Scientist: A single glutamate on the target, adenosylcobinamide kinase from Eubacteriales, meets both CDR1 and CDR3 of our nanobody.

The target sequence is: MIFITGGQAQGKTEFAYSFFQDKDIAAADGRCSGYGEALEAELILHLECYVLRLMQEGTDPAVFAGELIEKNGGAVVVADEIGCGIVPADAFAREYREKDGRVCQKIAAFSDEVYRVVCGLGSRIK

The starting nanobody is: DVQLQASGGGSVQAGGSLRLSCVASQNVSTFSSVGWYRQVPGSQRERVALILGKHILYAGSVEGRFTISRDNAKNSIYLQMNNLKPEDSAVYYCRAAKGGPYWGQGTQVTVSS

Here is the predicted structure of the unmutated complex.
């Protein structure tokens, strides 16, 4: 598994696609794609949105992270960093930051390579 | 539609070697990734080795002992398995990705002590 993280709009998606060398791939987007699609996709975008959707449905996002590791351990996974800056006052937003952080830690610990993208530049941090 | 045919499994004593082969029905250069997985009865499939563009990834338990390669001229994917251990006994599956996953039929590897 390759995990790619970084701030919003830093060029993570374009960096992630470069691993596939312009080949046709299946991508699952956490903003709109089903959870089952992520288990078979070559590229998983917006992991933080999958975490949000699972929380809203009352499902533990750590279970989904475990399924990704087990069933799709060769995927390239992209997540926006959401745990930076001022701590939110809203209880749900604080829980989201915590659960997303736990999911990202689990994915990064399993991953063979981890990258952080800043201004379109990917730096390997694992 | 991608078809994969895996072969080269068998029985070997611990410390021995095997080479698995997987022949694709299409040009392997068109795949976004190619790899080998294994499964013991009652467990989930485990990724053993993967080629993803320029990146080659191995499970920690096989690193330094197993080598994945491909031969585009023969539409083939290989897994060279050296210094085999009893815990390497499993059904081995080749996998390719091209807009989604395709799986080969399993080939049994049995390592006796």
């Amino acid at each position: 598994m390759i995990f790619i993280t970084g701030g919003q709009a830093q060029g993570k998606t374009e960096f992630a696609y470069s691993f596939f060398q312009d080949k046709d791939i299946a991508a699952a987007d956490g903003r709109c794609s089903g959870y089952g699609e992520a288990l078979e996709a070559e590229l998983i975008l917006h992991l933080e949105c999958y975490v949000l959707r699972l929380m809203q449905e009352g499902t533990d996002p750590a279970v989904f992270a475990g399924e990704l590791i087990e069933k799709n351990g060769g995927a390239v996974v992209v997540a926006d960093e959401i745990g930076c800056g001022i701590v939110p006052a809203d209880a749900f937003a604080r829980e989201y930051r915590e659960k997303d952080g736990r999911v990202c830690q689990k994915i990064a610990a399993f991953s063979d390579e981890v990258y952080r993208v800043v201004c379109g530049l990917g730096s390997r941090i694992k | 539609d991608v078809q994969l045919q895996a072969s080269g499994g068998g029985s070997v004593q611990a410390g021995g070697s095997l080479r698995l082969s997987c022949v694709a029905s299409q040009n392997v250069s068109t795949f976004s990734s190619v790899g080998w997985y294994r499964q013991v009865p009652g467990s989930q499939r485990e990724r053993v080795a993967l080629i993803l563009g320029k990146h080659i990834l191995y499970a920690g338990s096989v690193e330094g002992r197993f080598t994945i390669s491909r031969d585009n001229a023969k539409n083939s994917i290989y897994l060279q398995m050296n210094n085999l251990k009893p815990e390497d006994s499993a059904v081995y599956y080749c996998r390719a990705a091209k807009g989604g996953p395709y799986w080969g039929q399993g080939t049994q590897v049995t390592v006796s002590s």

Colleague: That is the target's Glu42, numbering each chain sequentially. The structures are computed, and every effect on binding comes from a calculated interface score rather than an experiment.

Scientist: What about mutating the binder's Ala97 and Gly99 to Arg? Ala97 rests against target Glu42, and Gly99's backbone hydrogen-bonds to it.

Colleague: The pair is predicted to weaken binding. Arg97 forms a salt bridge with target Glu42, and Arg99 with Asp24, but binder Ser29, Leu52 and Gly100 each lose a contact. Accommodating both long side chains may cost more than the charges repay.

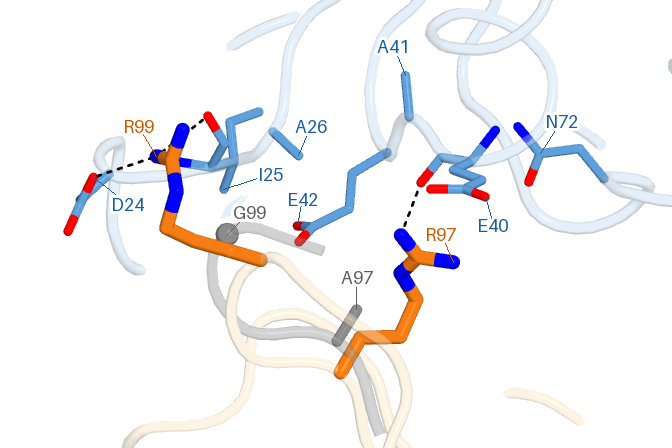
Ala97 to Arg and Gly99 to Arg near target Asp24 and Glu42, with old side chains gray, new ones orange and target residues blue. Here and below, any dashes link polar atoms that lie close in one sampled model; the text goes by what most predictions agree on, which may be fewer bonds.

Scientist: And His55 to Ile with Gly99 to Tyr? His55, in CDR2, lies against target Phe19 and hydrogen-bonds to Glu113.

Colleague: This mutant is far inferior by the score, with no reliable docking arrangement. Isoleucine cannot make that hydrogen bond, though either mutation could be responsible.

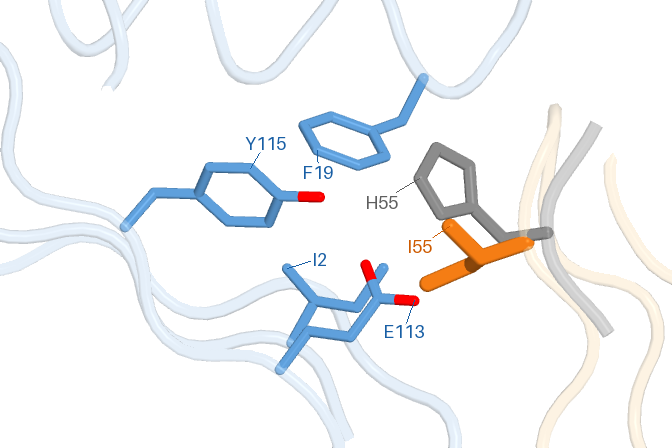
His55 to Ile, overlaid on the earlier pose, near target Phe19 and Glu113.

Scientist: Suppose only that Glu113 partner changes, His55 to Trp.

Colleague: It is expected to be a weaker binder. The nanobody docks differently, with Trp55 against target Phe20, Asp22, Ile25 and Glu42. The larger ring probably doesn't fit histidine's place.

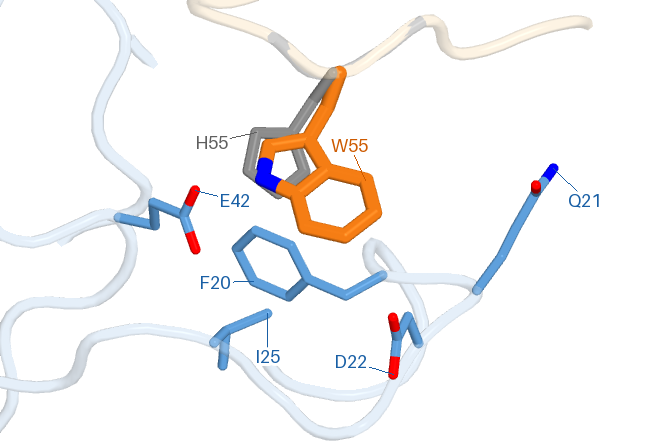
His55 to Trp, with the old binder overlaid on the new pose, near target Phe20 and Glu42.

Scientist: What about Thr30 to Asn with Gly99 to Arg? Thr30 only grazes target Lys23, while Gly99 has its backbone bond to Glu42.

Colleague: Together they are predicted to strengthen binding, and this mutant becomes the incumbent. Asn30 makes no lasting contact. Arg99 keeps the backbone bond, lies along target Asp24 and Ile25, and pairs with Asp24's charge, while binder Lys98 gains a salt bridge to target Asp22. Positive charge plausibly suits this acidic loop, although neither mutation is isolated. The contrast with the first mutant casts suspicion on Arg97.

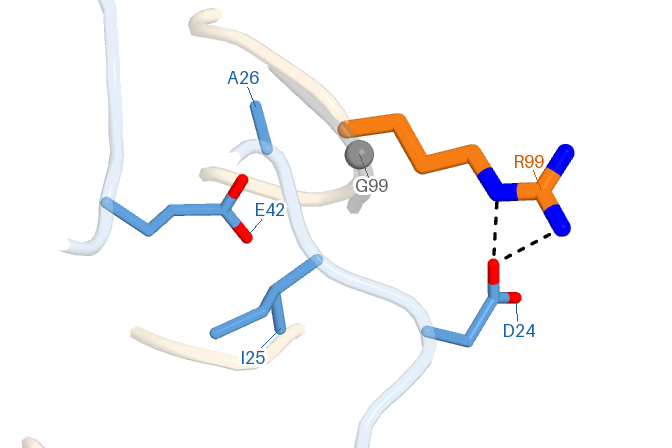
Gly99 to Arg beside target Asp24, Ile25 and Glu42.

Scientist: From there, Ser32 to Pro? This CDR1 serine touches target Phe20 and hydrogen-bonds to Glu42.

Colleague: Binding is predicted to weaken sharply. Pro32 contacts target Phe20 and Ile25 but has no donor for Glu42, and binder Lys98 and Pro101 lose contacts too. The serine hydroxyl seems important.

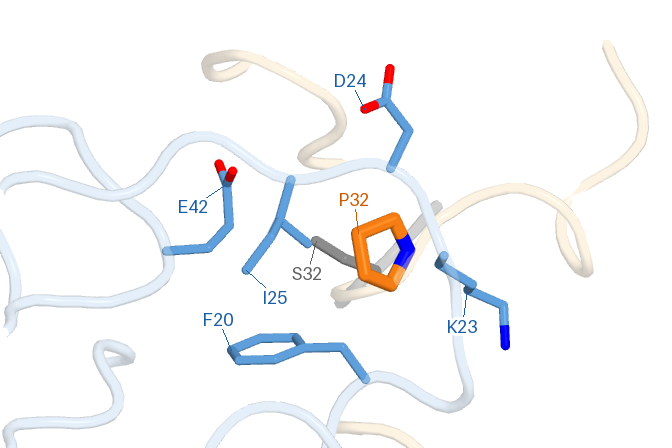
Ser32 to Pro near target Phe20, Ile25 and Glu42.

Scientist: How about Tyr58 to Asp? The tyrosine just brushes target Asp112.

Colleague: By the score it is superior, so the incumbent now carries Asp58. Its backbone hydrogen-bonds to target Asp112, and binder Arg47 gains a bond to the backbone of target Gly73. Two neighboring aspartates should repel, so the benefit may come from the backbone settling differently.

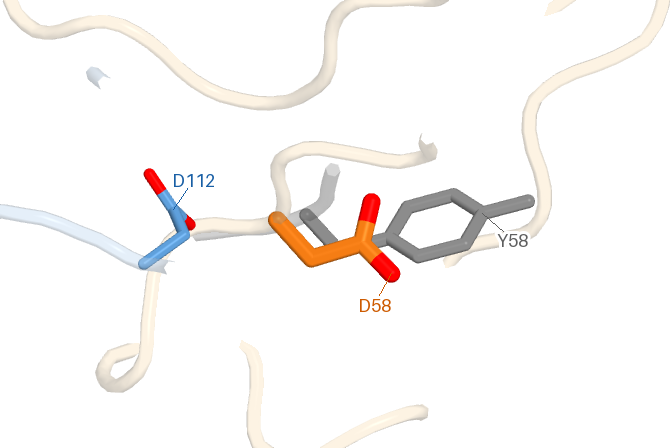
Tyr58 to Asp beside target Asp112.

Scientist: And Ser32 to Asp, where the serine meets target Phe20 and Glu42?

Colleague: That is expected to be a much weaker binder, and no convincing complex emerges. Like proline, aspartate offers no side-chain donor, and it would also bring negative charge up against Glu42.

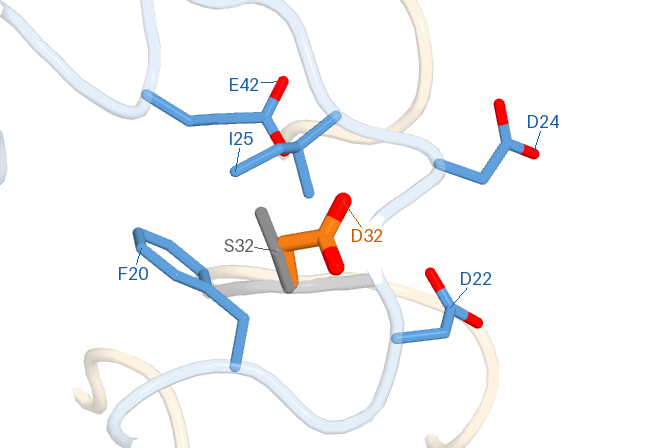
Ser32 to Asp, overlaid on the earlier pose, near target Phe20 and Glu42.

Scientist: Take His55 to Arg with Lys98 to Leu. His55 now touches target Ile2, Phe19 and Glu113, while Lys98 engages Asp22 and Asp24.

Colleague: The combination is far inferior by the score. Arg55 forms a salt bridge with target Glu113 and a hydrogen bond to Tyr115, but leaves Ile2 and approaches the positive Arg124. Leu98 gives up both aspartates. Either repulsion or those losses could outweigh the new bonds.

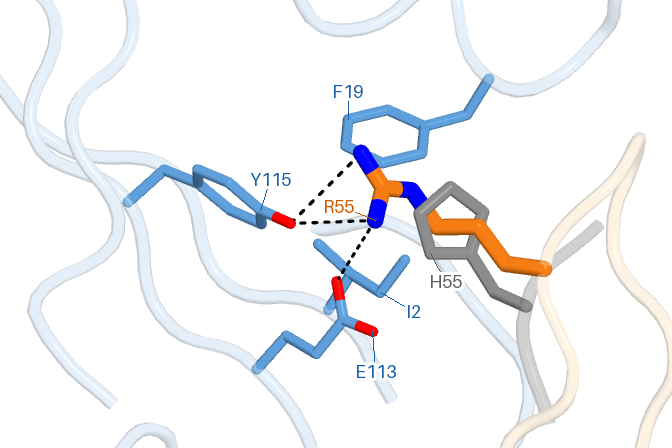
His55 to Arg among target Ile2, Phe19, Glu113 and Tyr115.

Scientist: What does His55 to Tyr do in that spot between target Ile2, Phe19 and Glu113?

Colleague: It is predicted to weaken binding greatly, leaving the docking uncertain. Tyrosine can donate a hydrogen bond, but its hydroxyl probably reaches too far to copy histidine's.

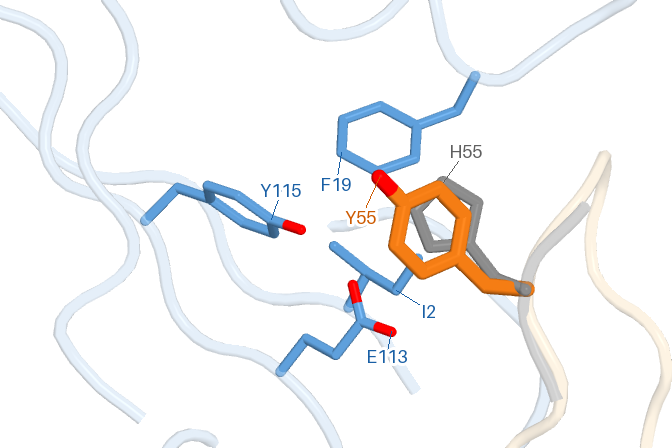
His55 to Tyr, overlaid on the earlier pose, near target Ile2, Phe19 and Glu113.

Scientist: And Leu57 to Pro? The leucine sits against target Ile2 and Asp112.

Colleague: A much weaker binder is expected, with no dependable placement. Proline would shorten the hydrophobic reach and could distort the backbone beside binder Asp58.

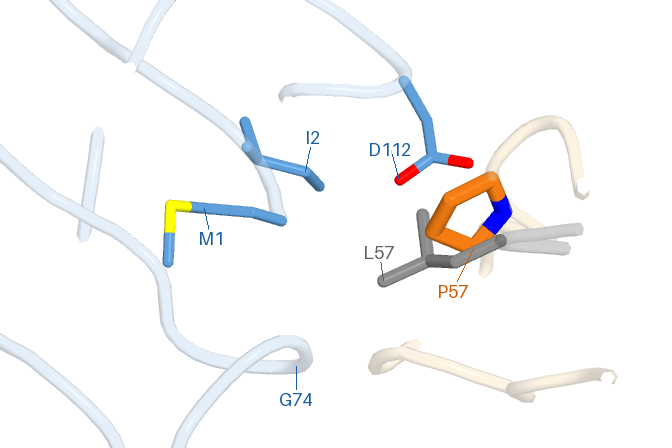
Leu57 to Pro, overlaid on the earlier pose, near target Ile2 and Asp112.

Scientist: What about Leu52 to Pro, where the leucine covers target Ile2 and Phe20?

Colleague: By the score, it is far inferior. The nanobody shifts to another orientation, with Pro52 against target Gly74. Lost hydrophobic packing or a reshaped CDR2 could explain that.

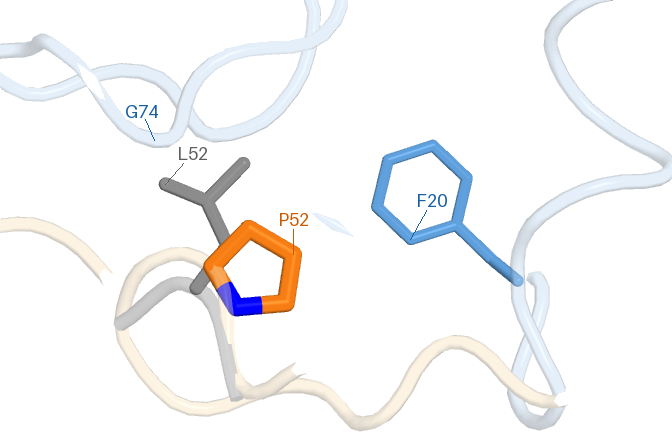
Leu52 to Pro, with the old binder overlaid on the new pose, near target Phe20 and Gly74.

Scientist: Consider His55 to Tyr with Arg99 to Glu. The old residues bond to target Glu113 and Asp24, respectively.

Colleague: Predicted binding weakens greatly. In an altered pose, Tyr55 moves to target Phe20 and Glu42, and Glu99 only skims Ile69 and Phe110. Glutamate should be unwelcome near Asp24, but Tyr55 is already damaging alone, so the charge reversal can't be judged separately.

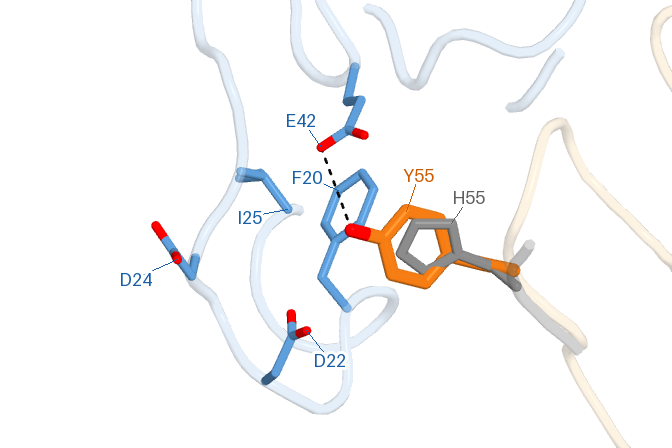
His55 to Tyr, with the old binder overlaid on the new pose, near target Phe20 and Glu42.

Scientist: And Leu57 to Met, at the contact with target Ile2 and Asp112?

Colleague: Predicted binding is essentially unchanged, so the incumbent keeps leucine. Met57 retains both contacts and adds target Met1, while binder Leu52 loses Ile2 and binder Asp58 loses its backbone bond. The flexible chain seems to fit, with gains and losses cancelling.

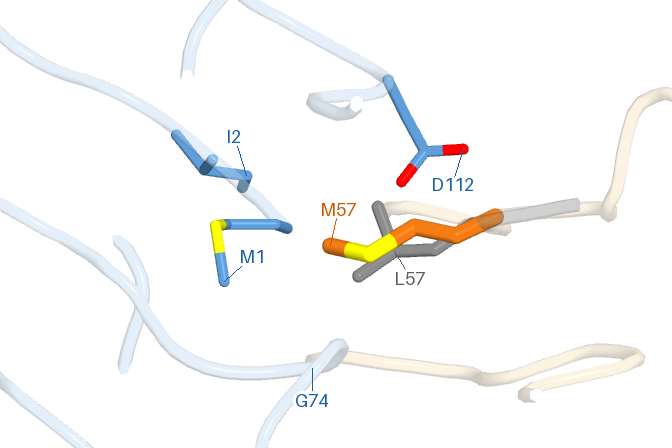
Leu57 to Met near target Met1, Ile2 and Asp112.

Scientist: How about Leu57 to Trp with Gly100 to His? Besides the leucine's packing, that involves Gly100's backbone bond to target Glu42.

Colleague: This mutant is expected to be a far weaker binder, and it finds no trustworthy pose. Added bulk could crowd either site, so the blame can't be assigned.

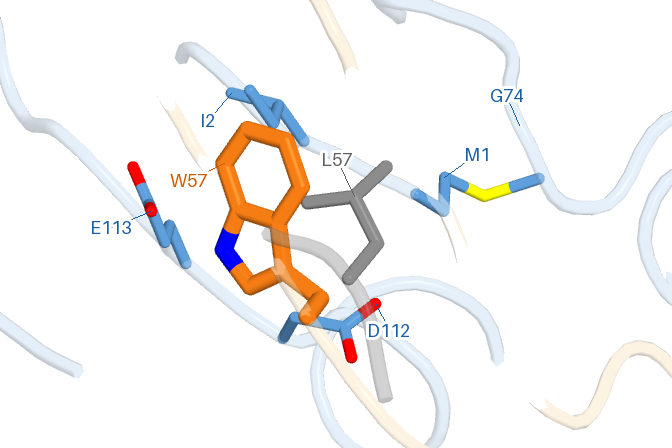
Leu57 to Trp, overlaid on the earlier pose, near target Ile2, Gly74 and Asp112.

Scientist: What about Lys54 to Glu? The lysine has no persistent contact with the target.

Colleague: It is predicted to strengthen binding, and Glu54 joins the incumbent. The glutamate makes no stable contact either. Elsewhere, binder Arg47 gains packing against target Gly73 and Phe110, and binder Leu57 against target Gly74. The effect looks indirect, and the contacts don't reveal its cause.

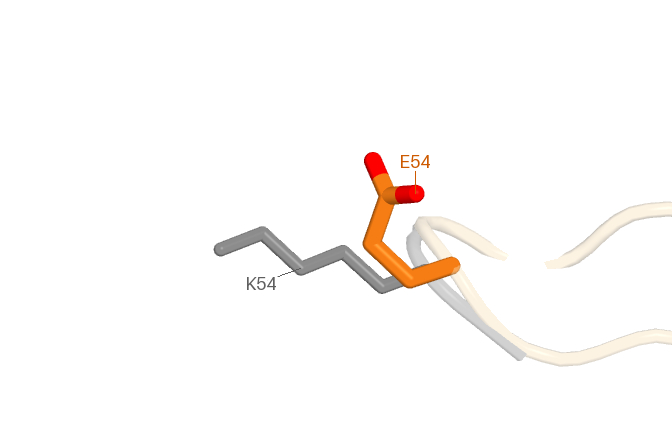
Lys54 to Glu, with no target residue close enough to draw.

Scientist: And Leu52 to Phe with Ile56 to Thr? Leu52 leans on target Phe20, and Ile56 hardly reaches Asp112.

Colleague: The pair is far inferior by the score, with no credible binding mode. Phenylalanine may be too bulky there, or threonine may unsettle CDR2; the two can't be separated.

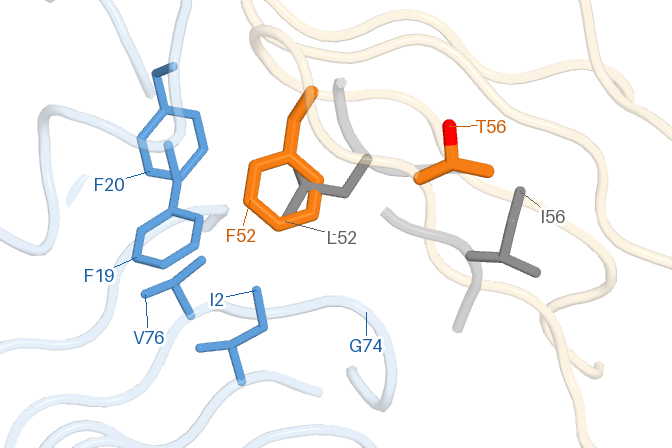
Leu52 to Phe and Ile56 to Thr, with target Ile2, Phe19 and Phe20.

Scientist: What about Leu57 to Phe? The leucine now contacts target Ile2, Gly74 and Asp112.

Colleague: It is expected to be a weaker binder. Phe57 trades target Gly74 for Glu113, while binder His55 loses its Ile2 contact and its hydrogen bond to Glu113. The rigid ring appears to displace its neighbor.

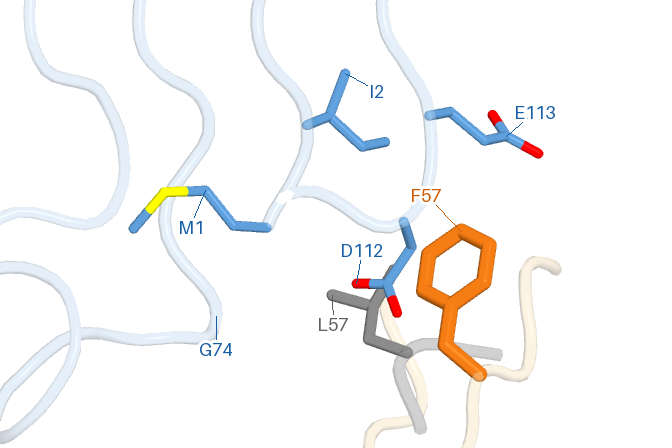
Leu57 to Phe near target Ile2, Asp112 and Glu113.

Scientist: Which design is best overall?

Colleague: The incumbent carrying Thr30 to Asn, Lys54 to Glu, Tyr58 to Asp and Gly99 to Arg. It is far superior to the start by the score, with a confidently modelled interface.

Its sequence is: DVQLQASGGGSVQAGGSLRLSCVASQNVSNFSSVGWYRQVPGSQRERVALILGEHILDAGSVEGRFTISRDNAKNSIYLQMNNLKPEDSAVYYCRAAKRGPYWGQGTQVTVSS

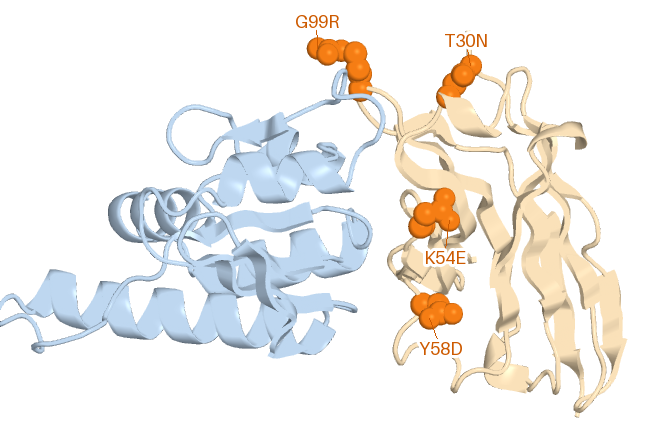
The final complex, with the target pale blue, the binder pale orange and side chains that differ from the start as orange spheres.

Scientist: So what does this target want?

Colleague: The predictions favor a hydrophobic center with well-matched polar edges. The target's Ile2, Phe19 and Phe20 suit the binder's Leu52, His55 and Leu57, with histidine also bonding to target Glu113 and methionine tolerated at 57. Target Glu42 favors a small donor, binder Ser32, and backbone bonds from binder residues 99 and 100. The target's Asp24 and Asp112 pair with binder Arg99 and Arg47. Acidic residues help at binder positions 54 and 58, apparently indirectly.

The predictions argue against proline at binder positions 32, 52 and 57, negative charge at 32, larger rings at 55 or 57, and arginines at both 97 and 99. A new salt bridge seems a poor trade when it disturbs the contacts already there.